# Mutating a minibinder against YjcQ

The binder covers a largely helical surface of YjcQ, a protein from Bacillota. Methionines and aromatic side chains form hydrophobic patches there, with charged residues among them and a loop near the target's C-terminus at one side.

Target sequence: MNDNFKCIYKILRTLEKAMDCPEFDLAQIDHNTLEISKERWARYLEMMADIGYIKGIRVYEDVTGGTVVDNQGIRITLKGLEYLSENTIMQRMYKTAKGIKEITPGL

Starting minibinder, 73 residues: SNLPAFMRREKQEMLRVFQEQVASLKKFPPGKKFSAPVYGIDLEEPREETFTAAQLIAMFTEMAARVERILAQ

Folding the sequences together gives this model.
């Protein structure tokens, strides 16, 4: 399974569930919880914010080159919800397609 | 479209697999039965279920269309 997808999926799924809650703890999806580097985690957040899947987060570098993730109320957008729904369906079907051994055993 | 490169490559790979499976399945009678793993939202521990070639073709054709729309954005 693509590790990038697992992280993106976990982040978006967790934020979708958080829509039912008055508060959200960023630690639920931080780099320690996702078991990835802080830099990779920040890049996922930055990319998702840039394409409009999430909002309420800002990523920048301080004077030492250290990455700062500024949580301004991180939340999923409607575009992120649409992506989450479609990508979940596509990933499930992708794994189904690759698992049909009689047709394409080398896939 | 503004997808990061790794997402675009992932979608391109999905498209190739769906299209190849459709092409392969079309070589069989539409009622030919296949066992396929069905995954839930957790993407783990699939259950084997039986589908006809026609059912799989319809499913994968729809998925290919969805991927194409995403790649065209």
């Amino acid at each position: 399974m693509n590790d990038n997808f697992k992280c993106i999926y976990k982040i978006l799924r967790t934020l979708e569930k958080a829509m039912d809650c008055p508060e959200f703890d960023l630690a639920q999806i931080d780099h320690n919880t996702l078991e990835i580097s802080k830099e990779r985690w920040a890049r996922y957040l930055e990319m998702m914010a840039d394409i409009g899947y999430i909002k309420g987060i800002r990523v920048y570098e301080d004077v030492t080159g250290g990455t700062v993730v500024d949580n301004q109320g991180i939340r999923i957008t409607l575009k992120g919800l649409e992506y989450l729904s479609e990508n979940t369906i596509m990933q499930r079907m992708y794994k189904t397609a690759k698992g049909i051994k009689e047709i394409t055993p080398g896939l | 479209s503004n997808l990061p490169a790794f997402m675009r490559r992932e979608k391109q790979e999905m498209l190739r697999v769906f299209q190849e499976q459709v092409a392969s399945l079309k070589k069989f009678p539409p009622g030919k039965k296949f066992s396929a793993p069905v995954y839930g939202i957790d993407l783990e521990e699939p259950r084997e279920e039986t589908f006809t070639a026609a059912q799989l073709i319809a499913m994968f054709t729809e998925m290919a269309a969805r991927v194409e729309r995403i790649l065209a954005q």

All complex structures were predicted, and each mutation's effect on binding was assessed by scoring the modelled interface, with nothing measured.

The starting binder met the target with two helices, a strand and nearby loops. Each variant added two mutations to the working design, the best sequence so far, and was compared with it. Residues belong to the binder unless marked as the target's.

## Variant 1: p.Ser35Lys and p.Arg66Tyr

Ser35, on the first strand, grazed target Ile100, while Arg66, on the second helix, only brushed target Glu86, Ile89 and Met90. The pair was predicted to be neutral, so the starting sequence stayed. Lys35 made a backbone hydrogen bond with target Lys101 and lay against target Ile103, and Tyr66 rested on target Glu86 and Met90. These added contacts brought no evident advantage.

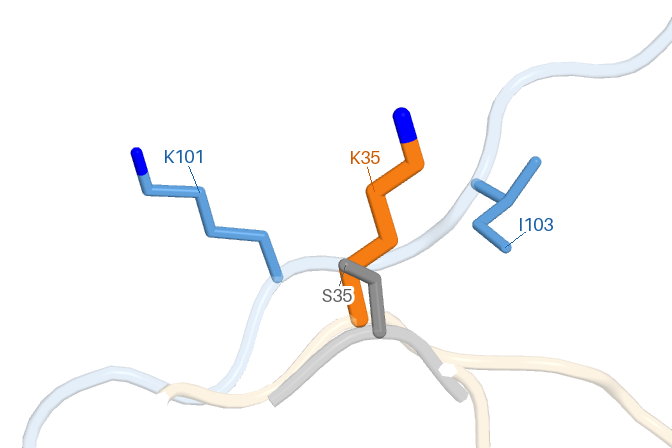
The p.Ser35Lys site, with the old side chain gray, the new one orange, and target Lys101 and Ile103 blue. Here and below, any dashes link polar atoms that lie close in one sampled model; a bond that most other predictions lack is treated as absent in the text.

## Variant 2: p.Tyr39Phe and p.Ile70Leu

Loop residue Tyr39 lay against target Arg92 and Lys95, and Ile70, on the second helix, touched target Met90. Predicted affinity increased, and this became the working design. Both new residues kept those contacts, with Phe39 also reaching target Thr96 and Leu70 target Tyr83. Removing a hydroxyl or moving a side-chain branch may have improved the fit, though their contributions cannot be separated.

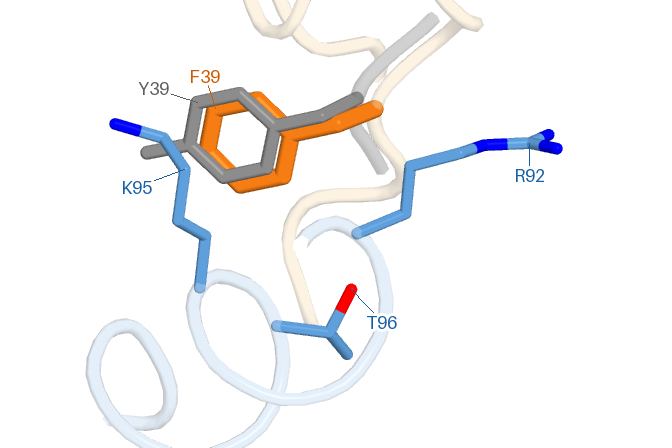
The p.Tyr39Phe site with target Arg92, Lys95 and Thr96.

## Variant 3: p.Arg66Tyr and p.Val67Ala

Arg66 now formed a salt bridge with target Glu86, and its neighbor Val67 sat against target Met90. This variant scored below the working design and was dropped. Tyr66 touched target Met90, but Ala67 hardly reached it. Losing a charge pair and thinning the hydrophobic cover are both plausible causes.

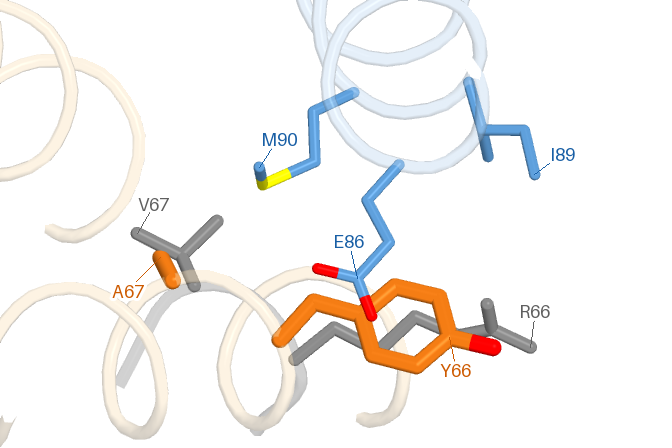
The p.Arg66Tyr and p.Val67Ala sites with target Glu86, Ile89 and Met90.

## Variant 4: p.Met7Gln and p.Gln21Tyr

On the first helix, Met7 contacted target Tyr83, and Gln21 hydrogen-bonded to the backbone of target Ala97. Predicted affinity decreased sharply. Gln7 added a hydrogen bond to target Tyr53, while Tyr21 kept the backbone bond and reached target Ile103 and Pro105. However, Pro4, Phe6 and Phe18 each lost some packing. A polar amide in a hydrophobic patch, or the bulkier ring, may have unsettled the helix.

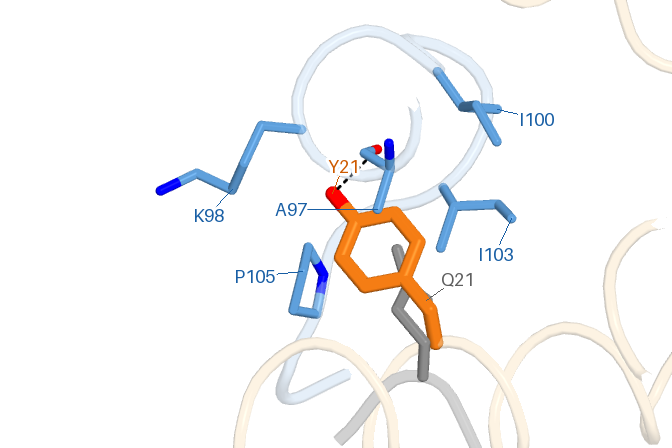
The p.Gln21Tyr site with target Ala97, Ile100, Ile103 and Pro105.

## Variant 5: p.Gly31Asp and p.Arg66Tyr

Gly31 sat in a loop without consistent target contact, whereas Arg66 paired with target Glu86. Together the mutations were predicted to be deleterious. Asp31 found no partner, and Tyr66 exchanged the salt bridge for contact with target Met90. That exchange may have been costly, as may replacing a flexible glycine.

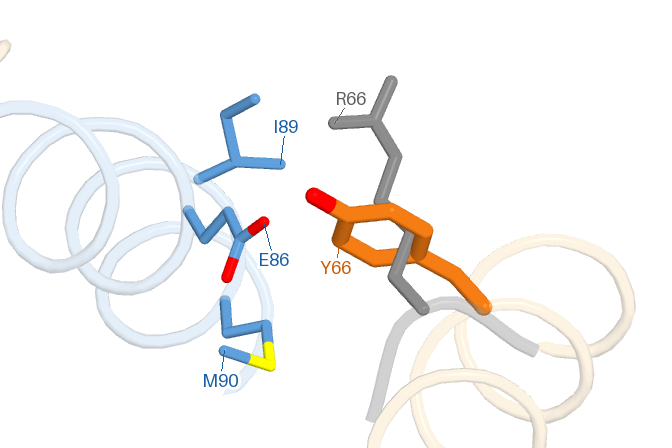
The p.Arg66Tyr site with target Glu86, Ile89 and Met90.

## Variant 6: p.Phe39Tyr and p.Arg66Tyr

Phe39 rested on target Arg92, Lys95 and Thr96, and Arg66 had its salt bridge. The result scored below the working design. Tyr39 no longer touched target Thr96. Tyr66 hydrogen-bonded to target Glu86, but a neutral hydroxyl probably complements that carboxylate less well than a positive arginine does.

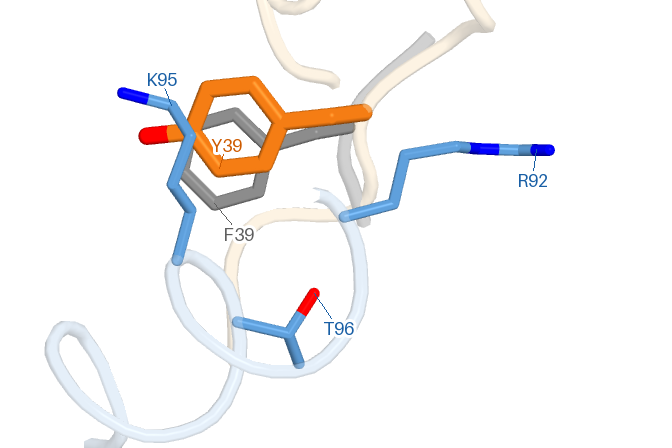
The p.Phe39Tyr site with target Arg92, Lys95 and Thr96.

## Variant 7: p.Ser1Asp and p.Phe6Tyr

Ser1 had no lasting target contact, while Phe6, on the first helix, nestled among target Asn4, Ile8, Tyr44 and Met47. Predicted affinity decreased. Asp1 stayed free and Tyr6 kept the same neighbors, so the contacts do not explain the result. One possibility is that a hydroxyl suits this mostly nonpolar site poorly.

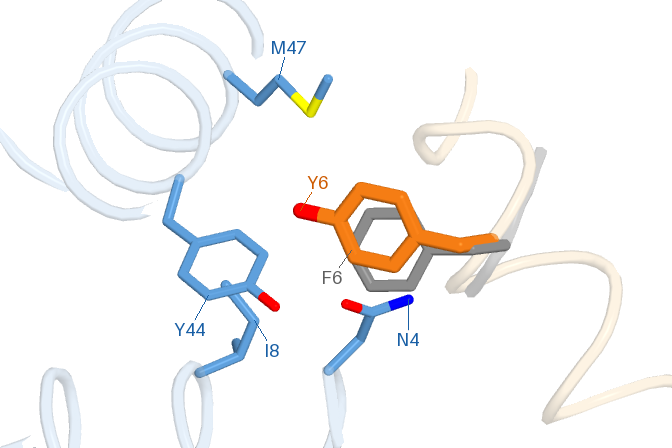
The p.Phe6Tyr site with target Asn4, Ile8, Tyr44 and Met47.

## Variant 8: p.Glu10Thr and p.Val67Ala

Glu10, on the first helix, touched target Phe5 and hydrogen-bonded to target Gln91; Val67 covered target Met90. This combination was predicted to be deleterious. Thr10 still met target Phe5 but lacked the hydrogen bond, and Ala67 only grazed the methionine. Both replacements may simply have been too short.

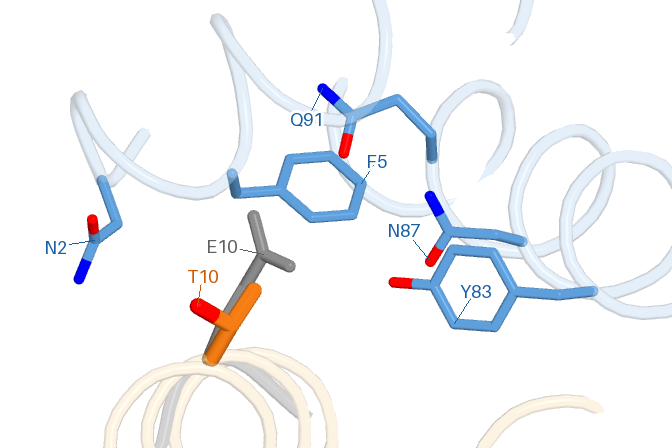
The p.Glu10Thr site with target Phe5, Asn87 and Gln91.

## Variant 9: p.Leu3Ile and p.Glu10Tyr

Leu3, in the N-terminal loop, skimmed target Tyr53 and Tyr83, and Glu10 engaged target Phe5 and Gln91. The variant scored below the working design. Ile3 made no stable contact, and Tyr10 lay against target Phe5 and Tyr94. The hydrogen bond to target Gln91 disappeared, as did that from Lys11 to target Asn87, suggesting that aromatic packing did not repay the polar losses.

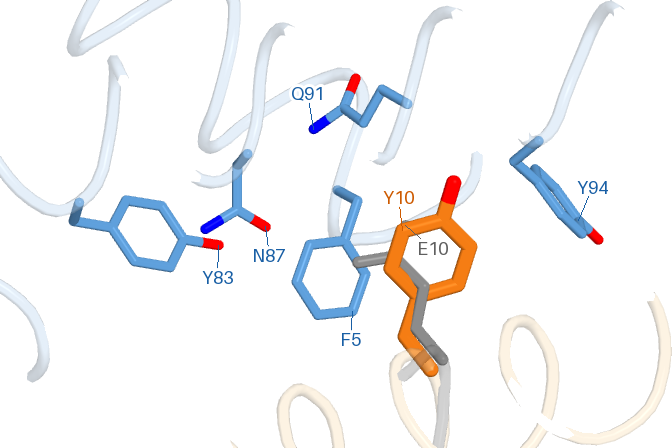
The p.Glu10Tyr site with target Phe5, Asn87, Gln91 and Tyr94.

## Variant 10: p.Phe39Leu and p.Glu48Tyr

Phe39 contacted target Arg92, Lys95 and Thr96, with a backbone hydrogen bond to the arginine. Glu48, on the second strand, had no regular target partner. The pair was predicted to be beneficial and entered the working design.

Leu39 retained only the packing against target Arg92 and Lys95, and Tyr48 remained off the interface. Elsewhere, Lys32 gained a salt bridge with target Glu102 and Gln21 reached target Ile100, although some other contacts vanished. The smaller leucine may have let the binder settle differently, but an indirect effect of Tyr48 is also possible.

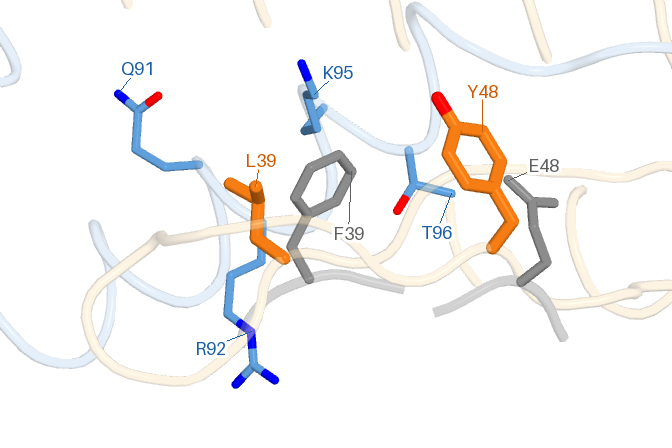
The p.Phe39Leu and p.Glu48Tyr sites with target Gln91, Arg92, Lys95 and Thr96.

## Variant 11: p.Leu39Tyr and p.Arg66Tyr

Leu39 lay along target Arg92 and Lys95, and Arg66 still paired with target Glu86. This variant scored far below the new working design. Tyr39 recovered the backbone hydrogen bond to target Arg92, while Tyr66 touched target Glu86 and Met90 without a salt bridge. The missing charge and the return of a bulky ring at position 39 may both have contributed.

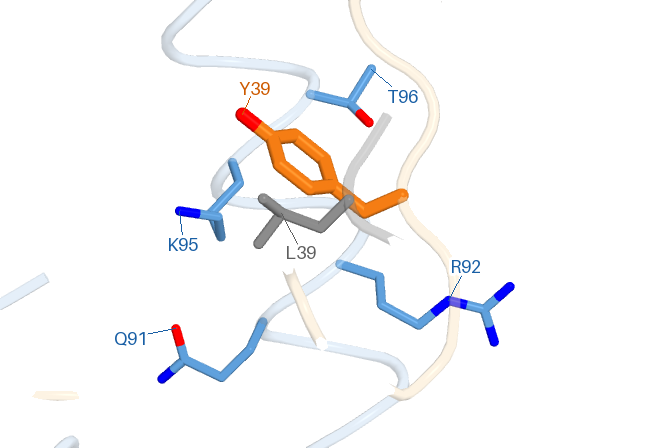
The p.Leu39Tyr site with target Gln91, Arg92, Lys95 and Thr96.

## Variant 12: p.Ser35Lys and p.Arg66Tyr

By now Ser35 made a backbone hydrogen bond with target Lys101 and touched target Ile103, and Arg66 held its salt bridge. Predicted affinity decreased greatly. Lys35 merely reproduced the serine's contacts, and Tyr66 hydrogen-bonded to target Glu86 and met target Met90. The same pair had been predicted neutral in variant 1, perhaps because there was then a strand contact to gain and no salt bridge to lose.

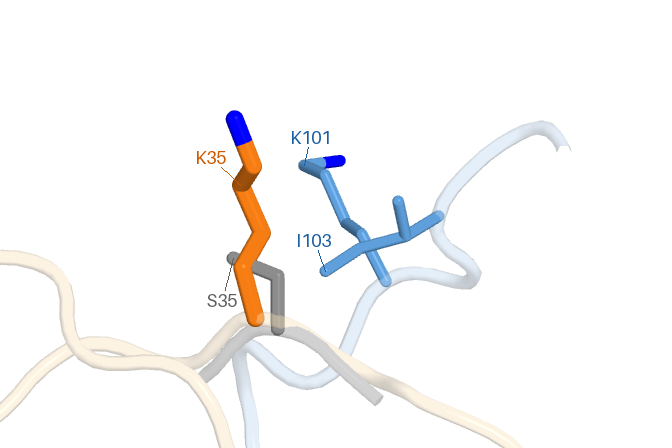
The p.Ser35Lys site with target Lys101 and Ile103.

## Variant 13: p.Asp42Leu and p.Met63Arg

Loop residue Asp42 hydrogen-bonded to target Tyr9 and formed a salt bridge with target Arg13. Met63, on the second helix, sat among target Ile89, Met90 and Met93. The mutations were predicted to be strongly deleterious. The binder could not be placed reliably, leaving the new contacts unknown. Removing a charged partner or pushing a charge into a hydrophobic patch could each account for this.

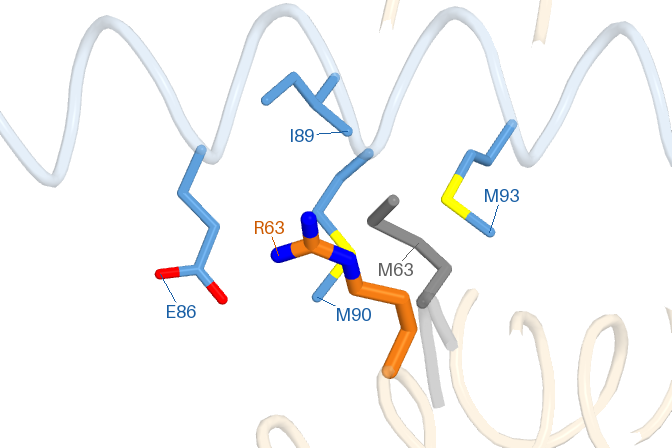
The p.Met63Arg site with target Glu86, Ile89, Met90 and Met93.

## Variant 14: p.Ala64Ile and p.Arg69Lys

Ala64 and Arg69, both on the second helix, had no persistent target contacts. Predicted affinity was essentially unchanged, and the working design was retained. Neither replacement engaged the target, which probably explains the tolerance.

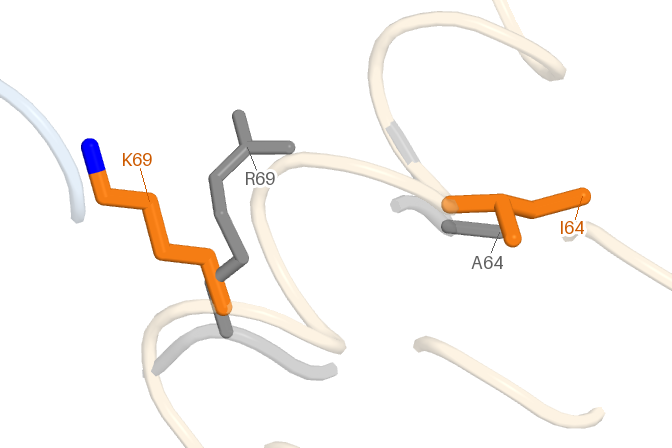
The p.Ala64Ile and p.Arg69Lys sites, with no target residue near enough to draw.

## Variant 15: p.Lys26Gln and p.Val67Ala

Lys26, on the first helix, lay outside the interface, while Val67 contacted target Met90. The variant scored below the working design. Gln26 gained no partner, Ala67 scarcely reached target Met90, and Leu70 lost contact with that methionine. Reduced hydrophobic packing is the likelier cause.

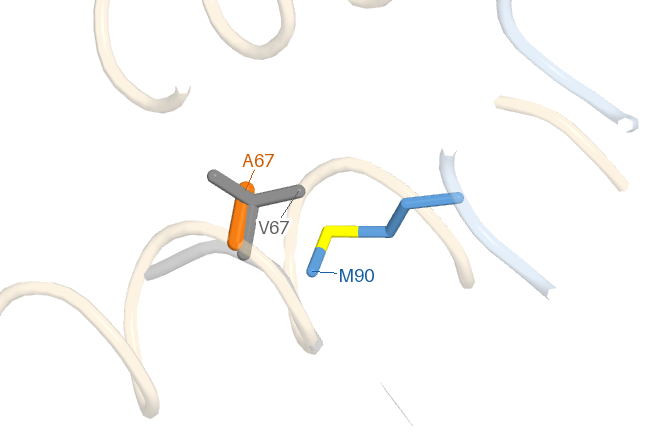
The p.Val67Ala site with target Met90.

## Variant 16: p.Val67Ala and p.Arg69Lys

Val67 leaned on target Met90, and Arg69 had no regular target partner. Predicted affinity decreased. Ala67 again only brushed the methionine, and Lys69 stayed free. Since p.Arg69Lys had been tolerated in variant 14, and every variant with Ala67 scored below its working design, the loss of valine was probably responsible.

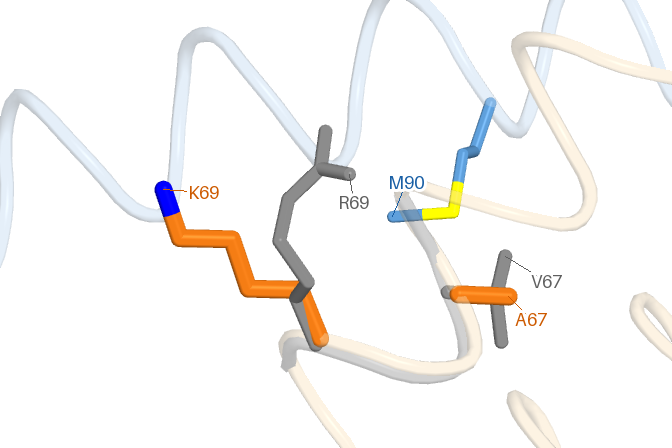
The p.Val67Ala and p.Arg69Lys sites with target Met90.

## The final design: p.Tyr39Leu, p.Glu48Tyr and p.Ile70Leu

Variant 10, which inherited Leu70 from variant 2, was the best overall. It scored far above the starting design, and its interface was predicted with confidence.

Final sequence: SNLPAFMRREKQEMLRVFQEQVASLKKFPPGKKFSAPVLGIDLEEPRYETFTAAQLIAMFTEMAARVERLLAQ

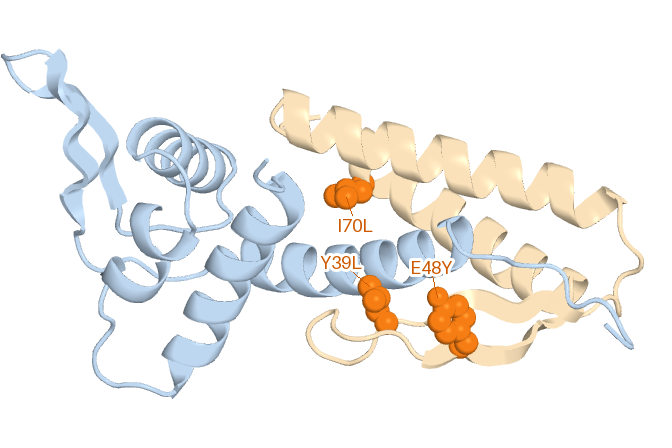
The final complex, with the target pale blue, the binder pale orange and side chains that differ from the start as orange spheres.

## What the predictions favor against YjcQ

The predictions favor nonpolar side chains around target Met90, Met93 and Tyr94, supplied by Met14, Phe18, Phe60, Met63, Val67 and Leu70. Phe6 and Met7 extend this cover, and leucine suits position 39 beside the aliphatic stems of target Arg92 and Lys95. These preferences are inferred, since mutations came in pairs and several positions were never varied.

Around that core, the models favor matched polar partners: Arg66 for target Glu86, Asp42 for target Arg13, Lys32 for target Glu102, Glu10 for target Gln91, and Gln21 for the backbone of target Ala97. Binder positions 33 and 35 pair with the target's C-terminal loop through their backbones.

The predictions argue most consistently against shrinking Val67 to alanine or trading a salt-bridged Arg66 for tyrosine. More tentatively, they disfavor added polarity at positions 6, 7 and 63, tyrosine at 10, 21 or 39, and loss of the acidic side chains at 10 and 42.